The target is single-stranded DNA-binding protein from Bifidobacterium.

Target sequence: MGAVKTVLMVEGNLARDPRFWRSDGSRPAFLSFTILHTARVRDESGGWVDGRTTGVDVTFSGAGAERMHDRMESAPGVFVRGARVVALGDVADVPNAWIGSNGEAGASLRLLGYRIFPDQLVNQARRARRDMATEADARPSDVAGPGARTVAVEDPGGGDDFDPWADD

Starting minibinder: MEEGISYEELMRRLREAARRYGSPNSPEFRREARELLRRFLANSPYPFDGEDIEFYIYYIAYRIENQ

Predicted starting complex, target first:
Amino acid sequence: MGAVKTVLMVEGNLARDPRFWRSDGSRPAFLSFTILHTARVRDESGGWVDGRTTGVDVTFSGAGAERMHDRMESAPGVFVRGARVVALGDVADVPNAWIGSNGEAGASLRLLGYRIFPDQLVNQARRARRDMATEADARPSDVAGPGARTVAVEDPGGGDDFDPWADD
Amino acid sequence: MEEGISYEELMRRLREAARRYGSPNSPEFRREARELLRRFLANSPYPFDGEDIEFYIYYIAYRIENQ
């Protein structure tokens, strides 16, 4: 459909629960995911820190949206805010564009979704780390923690995802 | 009843296979990864289909090569 056939595979965390609109007879069904990804970059001391956070919208329409929604309903709790996902799709011809609160223009890629699935490797790695950490220390205080190197995009937290820098 | 495998065991076997076959992009690696990934995902609440698994193998191969 686009002038240039560009297919992307993207990974990241859902910014929010997916949004689904049923067909109403005048327009097809529509399903939308927003995926956030925070780059890991080296600092001056050779350590890894969070860099810029970016977002990509992945959308399905018509029968594809209905099929994906049915699969989501068969597995509740999988596609929720913060869930780690991998998505594949064609790059749409027109990106999202907006004017931010400071008057600056912004834009992000849109993918016409072909596939999206949860990244169970990341989910299991996160669970394993939490189980080991439970023995040592339960929870950091929300108030006591130092600020992260957080950038402005919505839910950028530190990466808990499948990290290419992990030892395993 | 088939047994699943843990994350640690899956990653160990996948890295070993990549070394054994010389690349995580070889057909031999893909065949072994498919079997291992099915076992790992057997207990997933999400119904991965065959095409999901093939794309997941491509993603995993990328991650192994870029460690």

All structures and outcomes below are computed predictions, and none has been checked by experiment.

## Step 1: D52F

D52F is predicted to fall far short of the baseline, which for now is the starting design. Binder D52, in helix 3, forms salt bridges with target R71 and R115 and rests against F117. With phenylalanine there, the binder cannot be placed with confidence. The likely problem is that a bulky, neutral ring cannot balance those arginines.

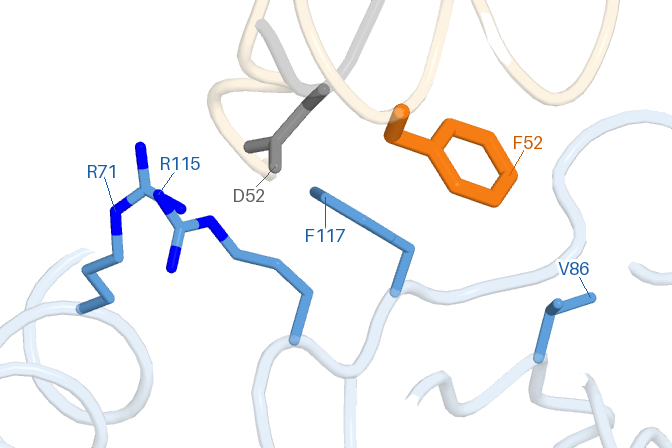
D52F near target R71, R115 and F117, with the old side chain gray, the new one orange and target residues blue. These views use one predicted model apiece and draw its polar contacts as dashes; the discussion ignores those that don't recur across predictions.

## Step 2: R63Y

If the binder carries R63Y, its affinity is expected to fall. The arginine in helix 3 pairs with target E11, whereas the uncharged tyrosine finds no lasting partner. Binder L10 and F48 also lose contact with target L121 and Q120, respectively, so the cost may extend beyond the salt bridge.

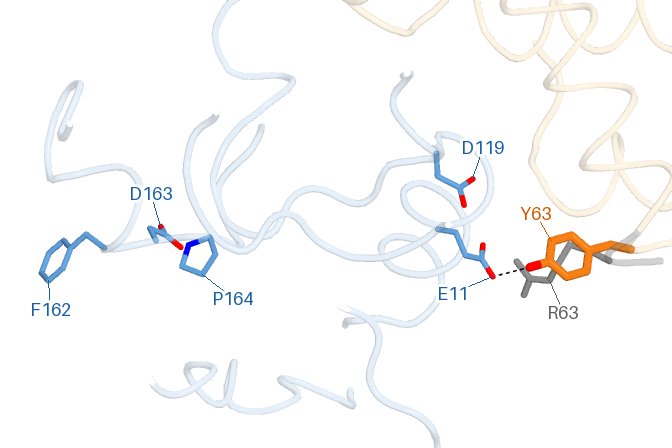
R63Y shown with target E11, D119, F162 and D163.

## Step 3: Q67N

Judged against the baseline, Q67N leaves predicted binding about the same. This shortens the binder's last side chain while keeping its amide, and neither version steadily engages the target. Q67 stays.

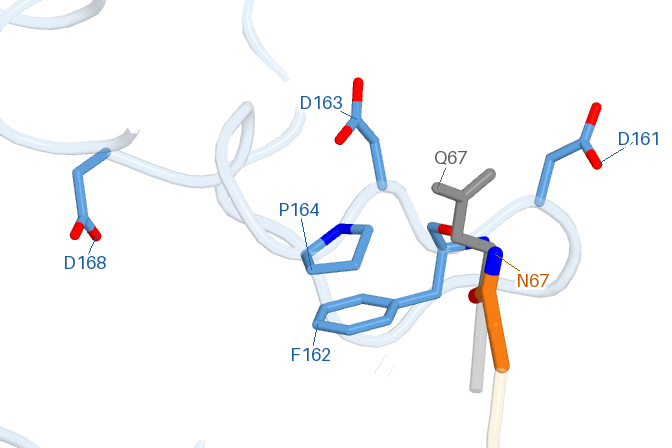
Q67N beside target D161, F162, D163 and P164.

## Step 4: P45Y

With P45Y, the binder is modelled to bind more weakly than the baseline. P45, in the loop between helices 2 and 3, sits against target V78, while the larger tyrosine only grazes A75 and V78. Other losses include the hydrogen bond from binder Y59 to target D119. Proline's rigidity may help seat the loop.

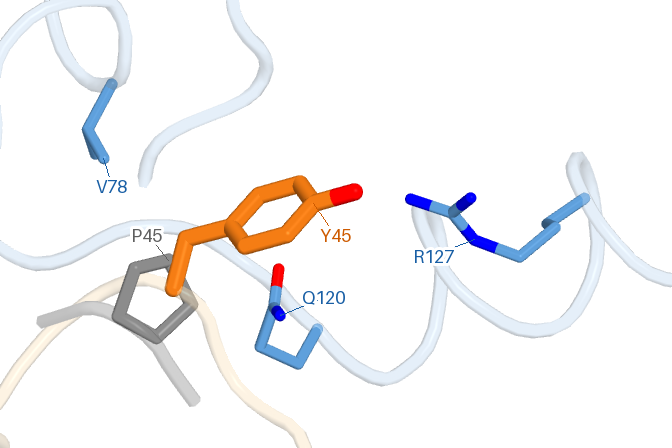
P45Y with target V78, Q120 and R127.

## Step 5: F48I/D49H/F55Y/R63K

The affinity of F48I/D49H/F55Y/R63K is estimated to be far below the baseline's. Originally, binder F48 (loop) and F55 (helix 3) cover the surface around target F117, binder D49 pairs with target R71 and R115, and binder R63 pairs with target E11. The variant has no reliable bound arrangement. Packing and charge change together, so no single mutation can be blamed.

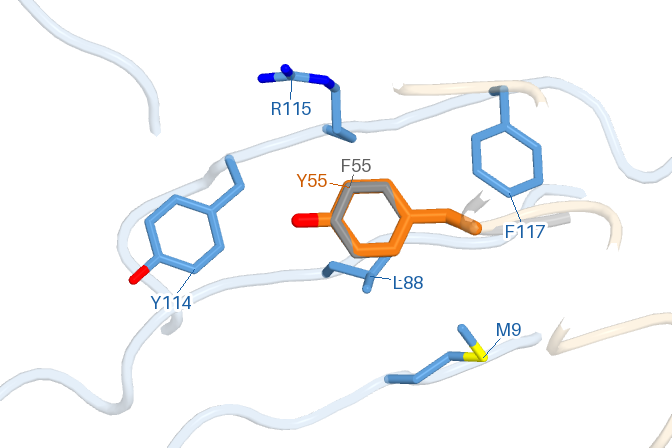
F55Y among target M9, L88, Y114, R115 and F117.

## Step 6: F48L

Compared with the baseline, F48L produces looser predicted binding. The loop phenylalanine lies against target F117, P118 and Q120. Leucine merely brushes F117 and P118, and binder Y46 loses target M68. Being hydrophobic seems insufficient here, and the ring's reach and flat face probably matter.

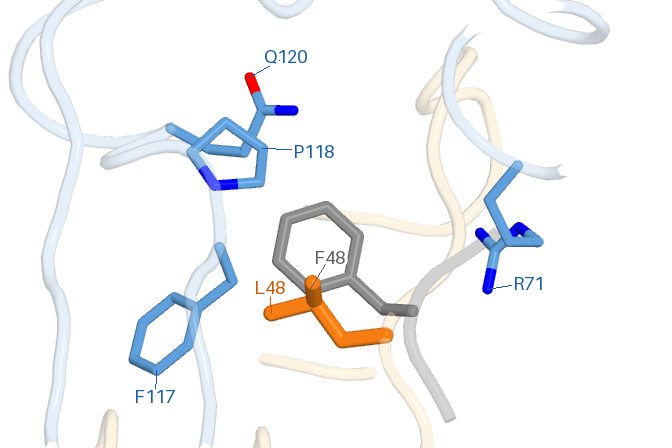
F48L beside target F117, P118 and Q120.

## Step 7: Y56L

Y56L is predicted to underperform the baseline by a wide margin. From helix 3, Y56 contacts target F117, D119 and L121, hydrogen bonding to D119 and the backbone of Q120 and L121. Leucine keeps only the F117 contact. Losing both the ring's packing and the hydroxyl's bonds plausibly explains the large drop.

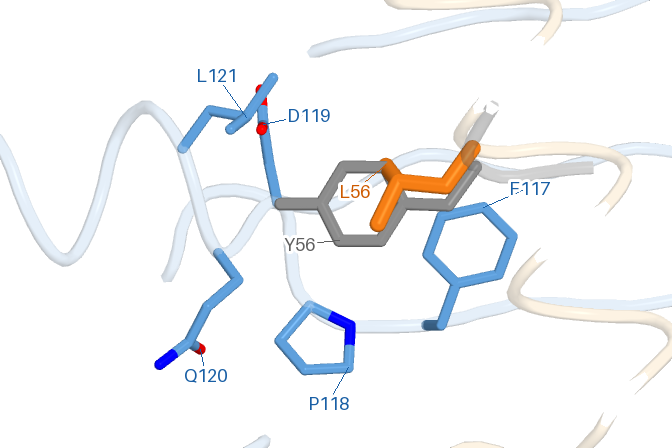
Y56L against the target stretch from F117 to L121.

## Step 8: L41Y/S44Y/E51R/F55L

Should the binder carry L41Y/S44Y/E51R/F55L, its computed affinity falls. Y41 in helix 2 gives up leucine's contact with target Q120, while Y44 in the loop gains packing against target V78 and P118. In helix 3, R51 still hydrogen bonds to target Y114 but puts a positive charge beside target R115, replacing a salt bridge. L55 keeps the same partners as F55. Repulsion may contribute, but this step doesn't isolate it.

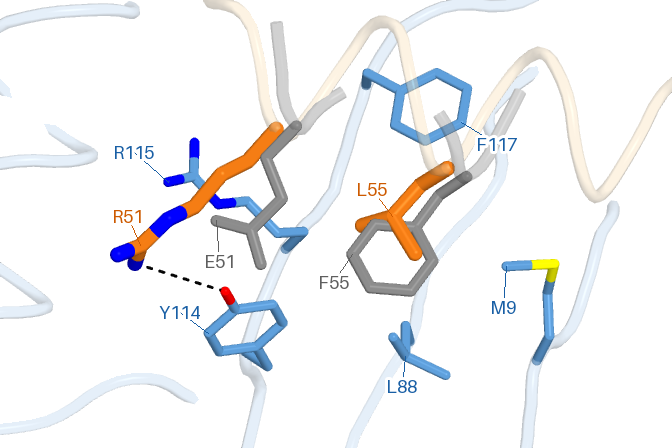
F55L and E51R with target M9, L88, Y114, R115 and F117.

## Step 9: E65A

Set against the baseline, E65A brings essentially no change in modelled binding. Neither side chain at this helix 3 position holds a target contact. The salt bridge between binder R63 and target E11 disappears without evident cost, suggesting that its loss alone doesn't explain step 2. E65 is retained.

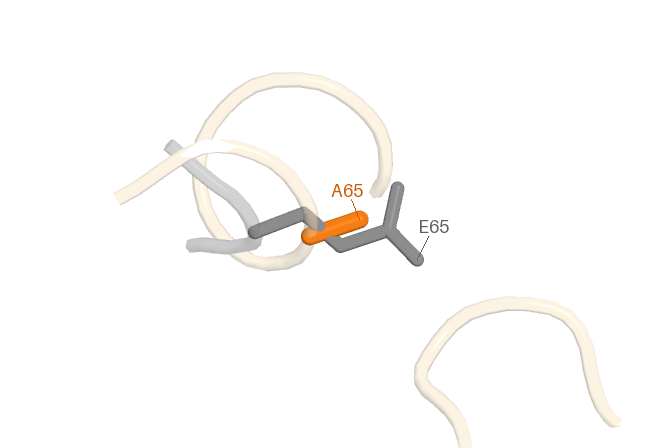
E65A, with no target residue near enough to draw.

## Step 10: F40G/Y46R/Y56F/N66K

The F40G/Y46R/Y56F/N66K binder is predicted to bind far more weakly than the baseline. No convincing complex emerges. Glycine removes the helix 2 ring that meets target Q120, L121 and Q124. Arginine brings charge to the loop position facing target M68, V78, F79 and the already positive R71. Y56F deletes a hydrogen-bonding hydroxyl, while N66 has no stable contact to lose. Several causes are plausible, and they cannot be separated.

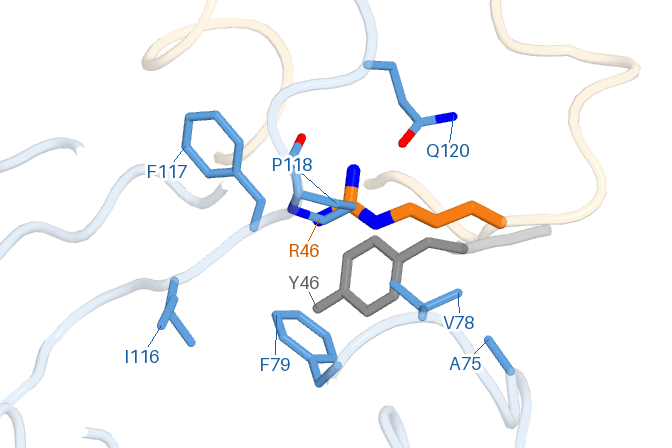
Y46R laid onto the earlier design's pose, near target A75, V78, F79 and P118.

## Step 11: D49E

The D49E variant's affinity is estimated to be higher than the baseline's. This loop residue keeps its salt bridges with target R71 and R115 and now also packs against R71. The extra methylene probably supplies reach and contact surface without altering charge. Elsewhere, binder Y7 loses target L121 and gains A128. D49E is carried forward as the new baseline.

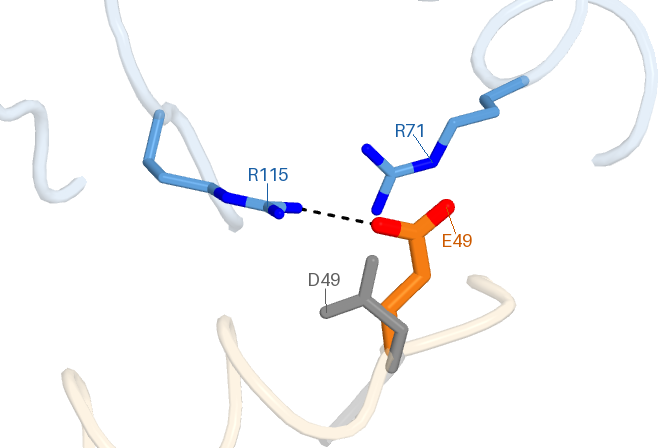
D49E with target R71 and R115.

## Step 12: F55A

Relative to the new baseline, F55A gives looser computed binding. F55 spans target M9, L88, Y114, R115 and F117, whereas alanine reaches only F117. A methyl group appears too small to cover this broad patch.

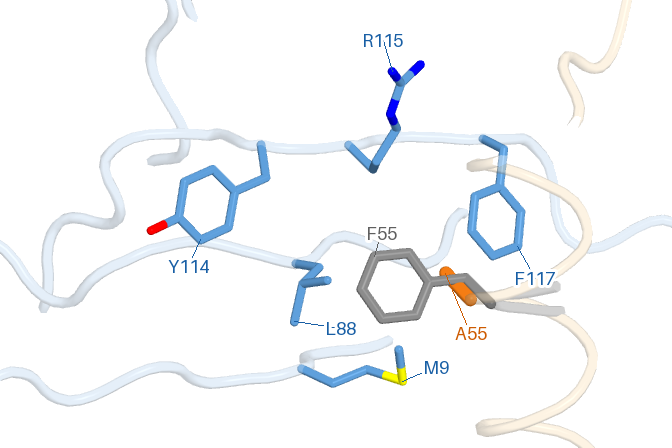
F55A facing target M9, L88, Y114, R115 and F117.

## Step 13: Y56E

Y56E trails the baseline badly in the predictions. Tyrosine's packing on target F117 and its hydrogen bonds around D119 give way to a complex too uncertain to interpret. Glutamate may be repelled by D119, but neutral leucine also fares very poorly, so losing tyrosine's particular fit is the likely common cause.

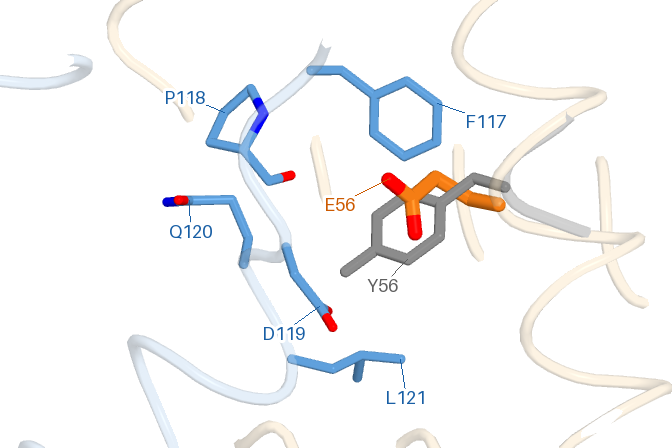
Y56E laid onto the earlier design's pose, beside target F117 through L121.

## Step 14: M11L

If the binder takes M11L, its affinity is expected to drop. M11 in helix 1 touches target L121, while leucine makes no persistent contact. In this setting, the shorter, branched side chain may lack the reach.

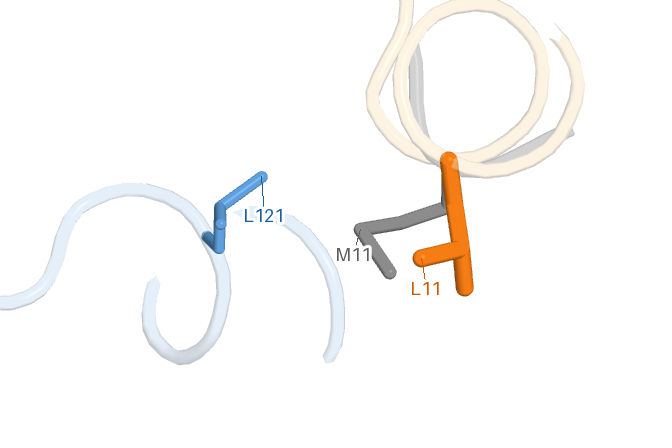
M11L with target L121.

## Step 15: Y7R/M11L/Y46F/G50P

Judged against the baseline, Y7R/M11L/Y46F/G50P improves predicted binding. In helix 1, Y7 touches target A125 and A128, whereas R7 hydrogen bonds to the backbone of target L121 and lies along L121, A125 and F162. L11 keeps methionine's contact with target L121 and adds P164 and W165, and binder R15 gains a hydrogen bond to the P164 backbone. Helix 1 thus engages the target's C-terminal segment.

In the loop, F46 gives up tyrosine's hydrogen bond to target R71 but keeps its packing and adds target F117. Position 50 has no steady contact either way, though proline may stiffen the start of helix 3. No single mutation can take the credit, and M11L alone was unfavorable, so its value may depend on its neighbors. All four join the baseline.

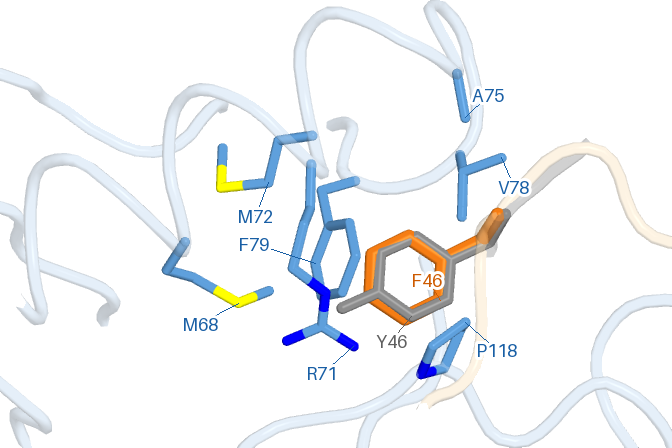
Y46F among target M68, R71, A75, V78, F79 and P118.

## Step 16: Y59R

With Y59R, the binder is modelled to bind less strongly than the updated baseline. This helix 3 position still contacts target M9, E11 and V86, trading a hydrogen bond to E11 for salt bridges with E11 and D119. However, binder L11 and R15 lose target P164, and contact with target F162 passes from binder R7 to R15, I64 and Q67. That rearrangement, or the cost of burying charge, may outweigh the new bridges, but the contacts don't settle it.

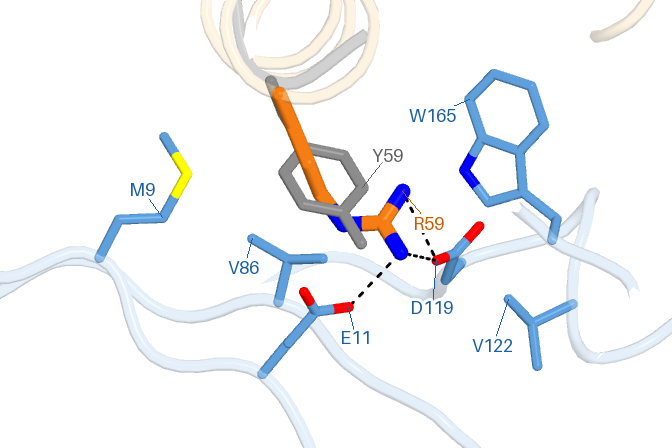
Y59R near target M9, E11, V86 and D119.

## Step 17: E51Q

The E51Q variant's estimated affinity is close to the baseline's. Glutamine still leans on target R115 but loses the salt bridge to it and the contacts with Y114. Those interactions appear to add little, perhaps because binder E49 and D52 already pair with R115. E51 stays.

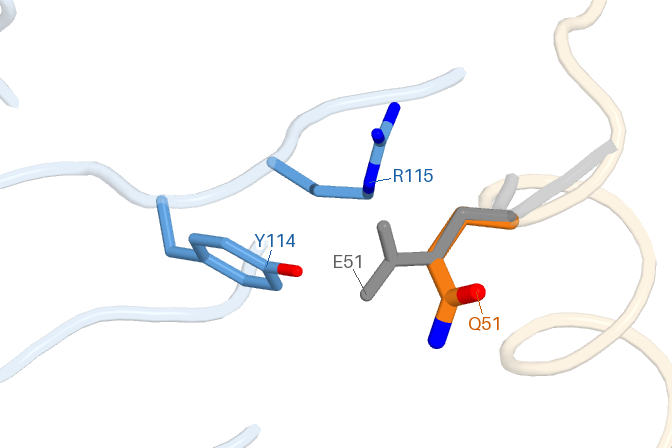
E51Q beside target Y114 and R115.

## The design and its lessons

The best design is the one from step 15, carrying Y7R/M11L/Y46F/D49E/G50P. It is predicted to bind far better than the start, with a confidently modelled interface.

Final sequence: MEEGISREELLRRLREAARRYGSPNSPEFRREARELLRRFLANSPFPFEPEDIEFYIYYIAYRIENQ

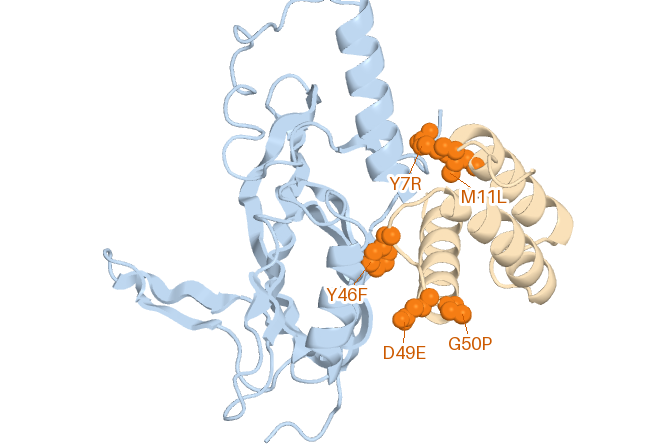
The final complex, with the target pale blue, the binder pale orange and side chains that differ from the start as orange spheres.

The predictions favor an aromatic core on the binder: a ring at 46 against target M68, V78 and F79, phenylalanine at 48 against F117 and P118, and a large hydrophobe at 55 over M9, L88 and Y114. They strongly favor tyrosine at 56, bonded to target D119 and the adjacent backbone, and prefer tyrosine to arginine at 59.

Target R71 and R115 are best met by acids, with glutamate at binder 49 and aspartate at 52. Binder P45 and R63 are worth keeping, while 51, 65 and 67 tolerate the single mutations tried. Binder R7 and L11, reaching target L121 and the segment around W165, are supported only as part of a combination.

The changes to avoid, on these predictions, are shrinking the core rings, putting a bulky neutral residue at 52, and trading an interface tyrosine for a charge, even one that forms new salt bridges.